Substitutions in a minibinder directed at a DUF4326 protein

A phenylalanine, set between a leucine and a histidine in a surface loop, was the most distinctive residue of the binding site on the target, a DUF4326 domain-containing protein from Actinomycetes. All structures were computed, and every statement about binding is a prediction from a modelled interface, not a measurement.

The target sequence was: MGRRVKVSGDLFHGQVPAGAVYIGRPAPSLPGSPFANPYSVKTYGLENALARYRKHLAEHPELVERAIEEIGDRDVACWCKPDARCHGDILLAAMAARR

The starting minibinder was: MSAEDKRDLKMFAGMVKMLAKKNGFSEKEVRRAVKKAIPRFKALVRAGISISSENEEIRKILNEVMPGKKVDVEMDMGEFMMNFNEDDDEYFHD

Here is the predicted structure of the unmutated complex.
Amino acid sequence: MGRRVKVSGDLFHGQVPAGAVYIGRPAPSLPGSPFANPYSVKTYGLENALARYRKHLAEHPELVERAIEEIGDRDVACWCKPDARCHGDILLAAMAARR
Amino acid sequence: MSAEDKRDLKMFAGMVKMLAKKNGFSEKEVRRAVKKAIPRFKALVRAGISISSENEEIRKILNEVMPGKKVDVEMDMGEFMMNFNEDDDEYFHD
């Protein structure tokens, strides 16, 4: 099972660590992922954005199955600092639970 | 401009806004900085030059608004990305 890793660089020159799969929303340097959290923290606050993402995965088990198939055991990359809570943690937990 | 260019402009303007606020700019100064970001981004796109150092471009904009002010252009990209909403028109309202 992969871990959550941080995209480095700036927004226009983001660098995904080797072997990791980007799971964030579209950025100038990175195409968007189907596994992105569509719920912004600005609109919902952090707790609600993450709760809605958890519900989103629960309502779309085919998305979790797609993540297992496409990501496998690779790390998942997002812009969040390692100690910040983010949707990547929820995705990895959902993948582990469904395997 | 393409939909992707419009998103990228909104992201660039959003970064300028966030960093201006971080550096203690007033609401008027923040609006001035955001307004300057728009033509600069468009000029870079028209010239076919990608933004090679977004932090340096932002520092230039903030220094145009507040000459001589020492500014910190380091940004928490995770915080920015989690808060960004492409449907938000606040970056283009004036």

That phenylalanine, target F12, lay against binder D8, F41, I51 and E54, while the adjacent target L11 met binder M11, M15, M77, F80 and M81. The binder's fourth helix also reached target V41 and W79. Each mutant was made from, and compared with, the best design so far, called the parent.

Computed against the parent, E54W with G78Y was strongly negative for binding. In the third helix, E54 had hydrogen-bonded to the backbone of target L11 and F12, and in the fourth, G78 had formed a backbone hydrogen bond with target W79. The mutant could not be placed reliably on the target. Two bulky rings may have crowded these close approaches, but their effects were not separable.

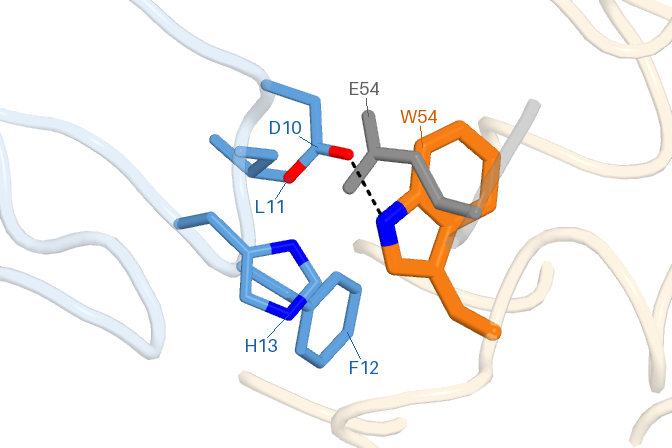
E54W is shown with the old side chain in gray, the new one in orange and target D10, L11, F12 and H13 in blue. Only one of the repeated predictions is pictured each time, with dashes for its possible hydrogen bonds; the text goes by what most predictions agree on, which may be fewer bonds.

If K35R were made, binding would probably be untouched. Neither basic side chain made lasting contact with the target from this position in the second helix, and the parent was kept.

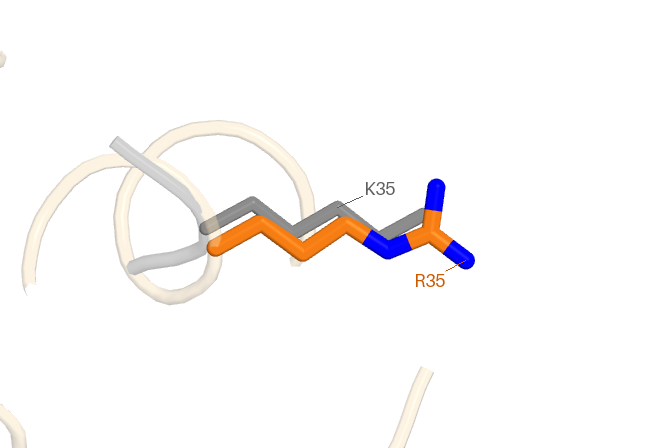
K35R is shown, with no target residue near enough to draw.

The next change, E4K with K6R and F41M, tightened the predicted hold on the target. In the first helix, K4 hydrogen-bonded to the backbone of target P28, where glutamate had found no stable partner; lysine, unlike glutamate, can donate to a carbonyl. Binder position 6 stayed off the interface, and M41 in the second helix took over the phenylalanine's contact with target F12. The new bond or methionine's flexibility may have helped, despite a lost salt bridge between binder E90 and target K42. All three substitutions passed into the new parent.

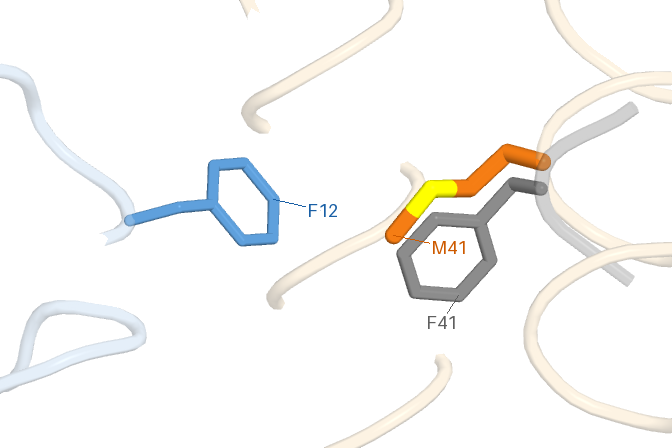
F41M is shown beside target F12.

Bearing E54V, the binder was predicted to bind with essentially unchanged strength. Valine removed a negative charge near target D10 and still touched target D10 and F12, but gave up glutamate's hydrogen bonds. Binder M11 and M15 also lost target L11, and M15 lost target F12. Gains and losses may have cancelled, and valine was not adopted.

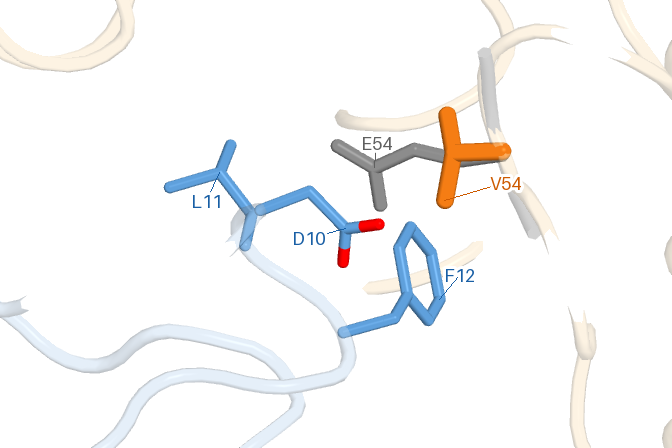
E54V is shown with target D10, L11 and F12.

Computed against the same parent, E54L was positive for binding. Like valine, leucine shed the charge and the hydrogen bonds while resting against target D10 and F12. Binder D8 lost target F12 and M11 lost target L11, but this time M15 kept its contacts. The longer hydrophobic side chain plausibly relieved the repulsion while fitting better among its neighbours. L54 was carried forward.

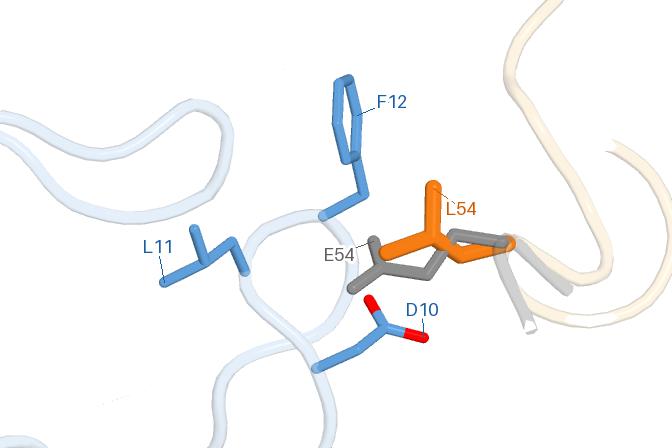
E54L is shown with target D10, L11 and F12.

If R7D and F12Y were made in the binder's first helix, binding would probably be severely compromised. R7 had lain against target P26, a contact the short aspartate did not keep. Binder Y12 still met target F12, as the phenylalanine had. M11 gained target L11 but lost target P28, while M15 lost target F12 and M81 lost target L11. Either substitution could have unsettled this hydrophobic packing, and both were discarded.

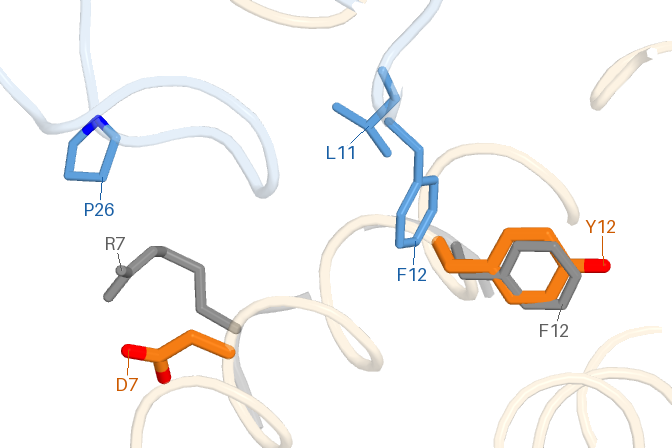
Binder F12Y and R7D are shown with target L11, F12 and P26.

The change N83D left the modelled hold neither tighter nor looser. In the fourth helix, asparagine had touched target V41, whereas aspartate touched target K42 and hydrogen-bonded to its backbone. This appeared to be an even exchange, and N83 stayed.

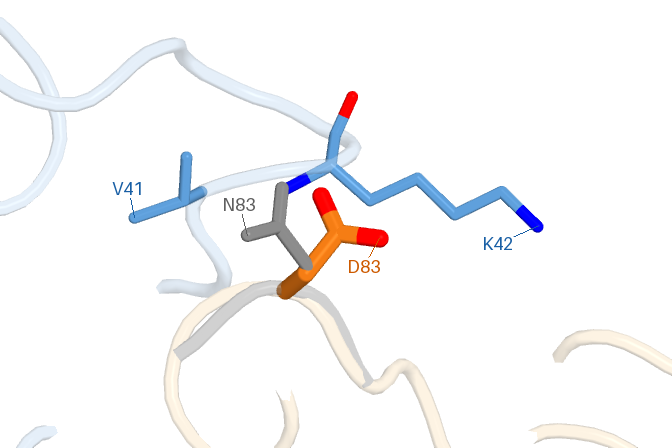
N83D is shown with target V41 and K42.

Bearing M41Y, the binder was expected to bind about as strongly as the parent. Tyrosine met target F12, as methionine and phenylalanine had, suggesting that several large side chains could supply this contact. Methionine was retained.

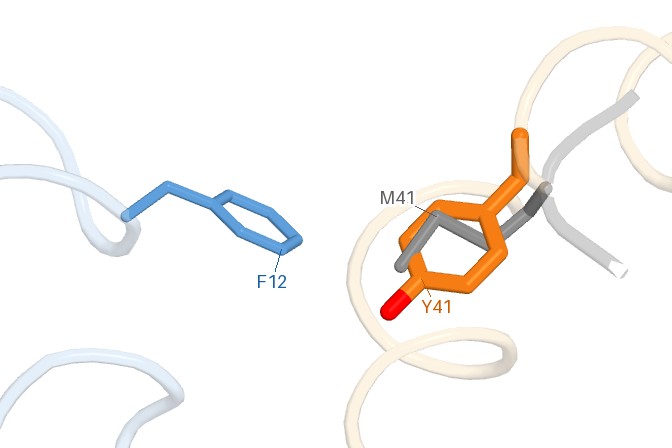
M41Y is shown beside target F12.

Computed against the parent, P39A with K42R in the binder's second helix was positive for binding. Neither position engaged the target before or after, so the contacts did not explain the gain. Replacing proline restores a backbone hydrogen-bond donor and might have steadied the helix carrying M41, but P39A was never tested alone. Both substitutions joined the parent.

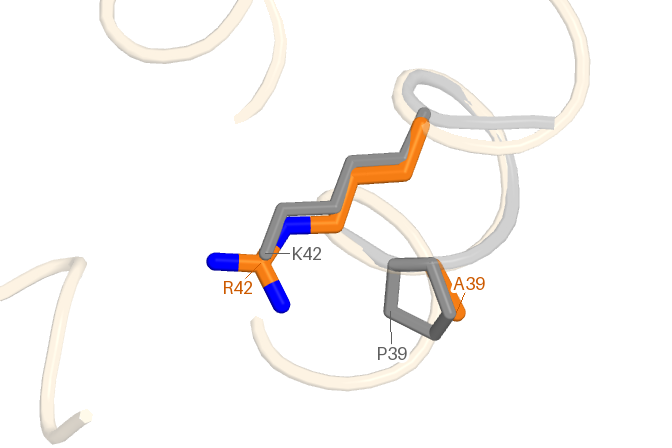
Binder P39A and K42R are shown, with no target residue near enough to draw.

If R7Y, M15D and L54N were made together, binding would probably be badly compromised. In the parent, R7 had touched target P26, M15 target L11 and F12, and L54 target D10 and F12. The mutant had no dependable bound arrangement, so its contacts were unknown. Placing aspartate's charge against two hydrophobic residues was one plausible cost, and the parent stood.

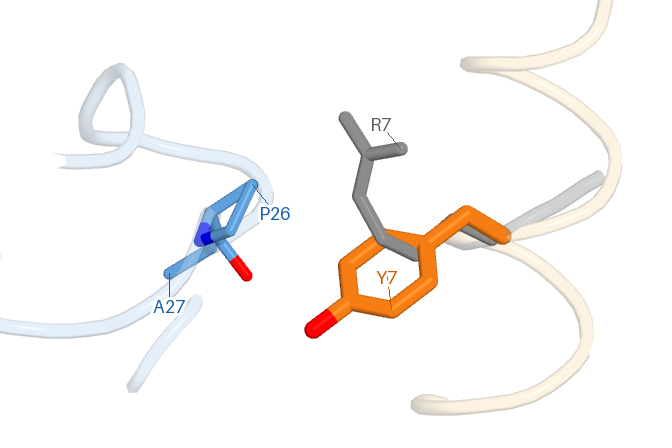
R7Y is shown near target P26 and A27, with the mutant superimposed on the parent's pose.

The change S53N made the predicted hold neither tighter nor looser. This loop serine had only grazed target H13, and asparagine made no persistent contact, so little seemed to be at stake. Serine was kept.

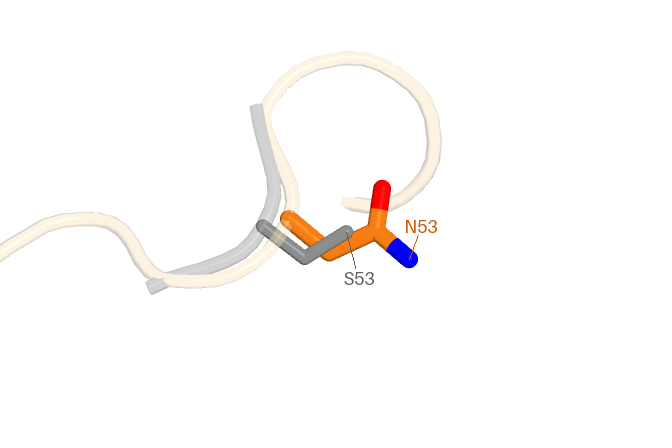
S53N is shown, with no target residue near enough to draw.

Bearing S53N, L54Y and F84D, the binder was predicted to bind far less strongly. Y54 touched target F12 and H13 instead of D10 and F12, and the backbone hydrogen bond from binder loop position 84 moved from target R25 to S40. Binder M41 and I51 both lost target F12, and M11 lost target A27, although M77 gained target G9 and N83 gained target K42. Since S53N alone had been neutral, the larger ring at 54, the new charge at 84 or both probably disturbed the fit. None was retained.

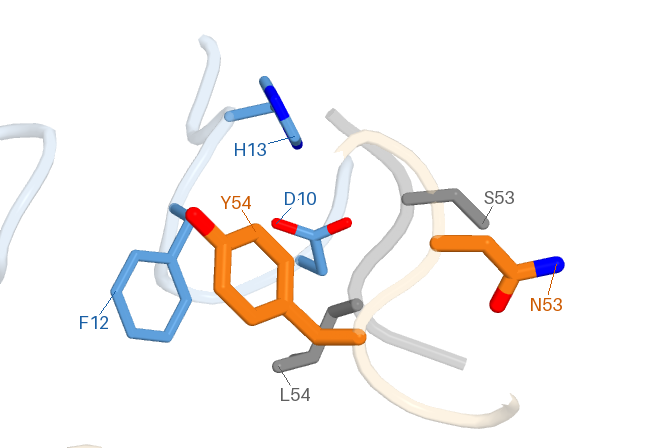
L54Y and S53N are shown with target D10, F12 and H13.

Computed against the parent, L44M was flat for binding. This conservative exchange in the second helix involved no sustained contact with the target in either form, and leucine remained.

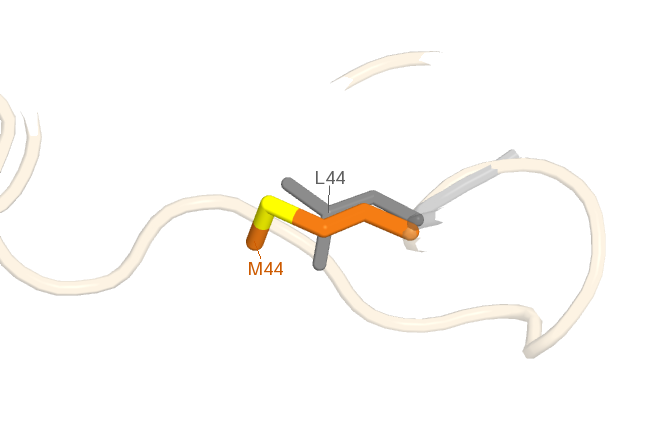
L44M is shown, with no target residue near enough to draw.

If K4V, I51F and M77R were made, binding would probably be greatly compromised. V4 lost the hydrogen bond to target P28. In its loop, F51 kept isoleucine's contact with target F12 and backbone bond to target H13, and also leaned on that histidine. In the fourth helix, R77 kept methionine's contacts with target D10, L11 and W79 and added hydrogen bonds to the backbone of target V7 and G9, but brought its positive charge close to target K6. That repulsion and the loss at position 4 may have outweighed the added contacts, and the parent was unchanged.

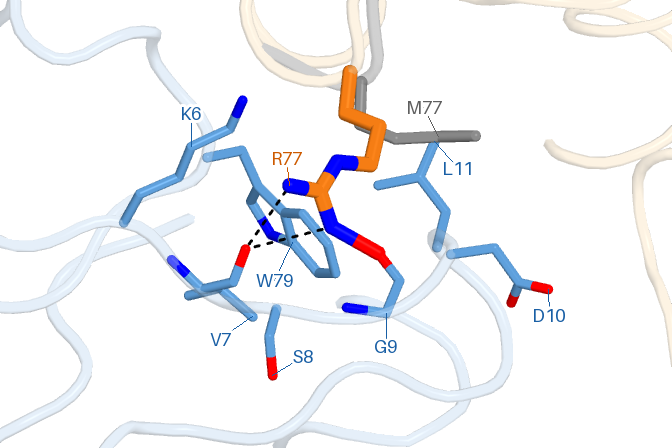
M77R is shown with target K6, V7, S8, G9, D10, L11 and W79.

The combined change K4M, L54N and G78Y left the modelled hold much looser. M4 traded the bond to target P28 for contact with target F12. N54 kept leucine's partners and hydrogen-bonded along target D10, L11 and F12, while Y78 lay against target W79 and C80 without glycine's backbone bond to W79. Binder R7 gained a bond to target P26 and M11 regained target L11, but M15, M77 and M81 lost target F12, D10 and L11, respectively. Tyrosine may have displaced the fourth helix, or polar bonds may have replaced hydrophobic packing poorly. The mutant was set aside.

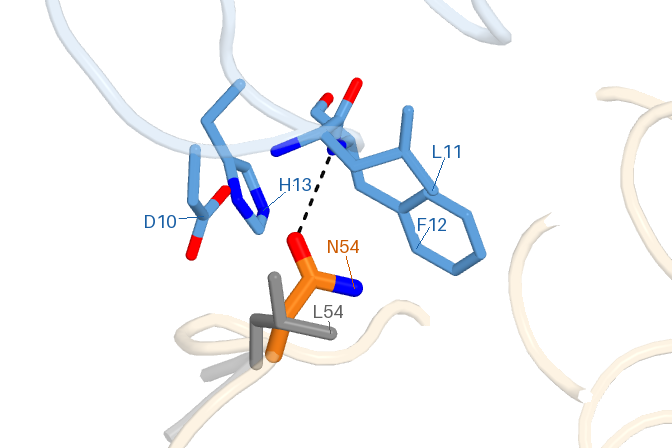
L54N is shown with target D10, L11, F12 and H13.

Bearing M41F, L54A and N83Y, the binder was expected to bind much less strongly. F41 still met target F12, and Y83 added target K42 to the existing contact with target V41. A54 touched target D10 and formed a backbone hydrogen bond to it, but no longer reached target F12, which binder M15 also lost. Thinner coverage of that ring was a likely cause, although no substitution was isolated. The parent was kept.

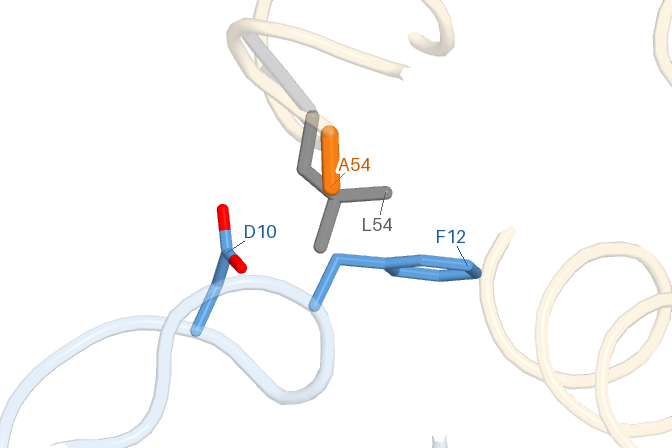
L54A is shown with target D10 and F12.

The best design overall carried E4K, K6R, P39A, F41M, K42R and E54L. It was predicted to bind far better than the starting minibinder, and its interface was modelled with confidence.

Its sequence was: MSAKDRRDLKMFAGMVKMLAKKNGFSEKEVRRAVKKAIARMRALVRAGISISSLNEEIRKILNEVMPGKKVDVEMDMGEFMMNFNEDDDEYFHD

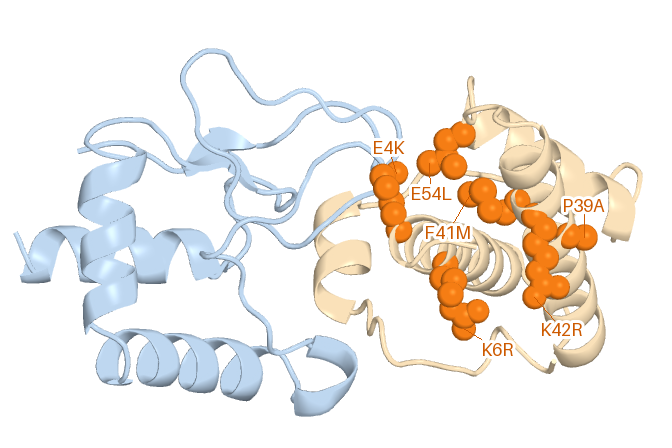
The final complex is shown with the target in pale blue, the binder in pale orange and side chains that differ from the start as orange spheres.

Taken together, the predictions favored a hydrophobic enclosure of target L11 and F12. Binder F12, M15, M41, I51 and L54 surrounded the phenylalanine, and M15, M77, F80 and M81 covered the leucine. Position 54 did best with leucine, the only substitution to improve predicted binding on its own, while position 41 accepted methionine or tyrosine about equally. On one flank, binder K4, R7, D8 and M11 lay along target P26 to P28, with the lysine donating a hydrogen bond. On the other, binder G78, M81, M82 and F84 made backbone hydrogen bonds to target W79, R25 and V41, and the acidic D76 and D88, never varied, paired with target K81 and K42. Away from the interface, binder A39 and R42 were favored as a pair.

The predictions disfavored mutants with a charge at binder position 15 or 77, aspartate at 7 or 84, tyrosine in place of G78, or an aromatic residue, asparagine or alanine at 54. Each of these warnings came from combined substitutions and remained tentative. Across those mutants, added hydrogen bonds did not ensure better predicted binding, and preserving the packing around target L11 and F12 appeared the safer course.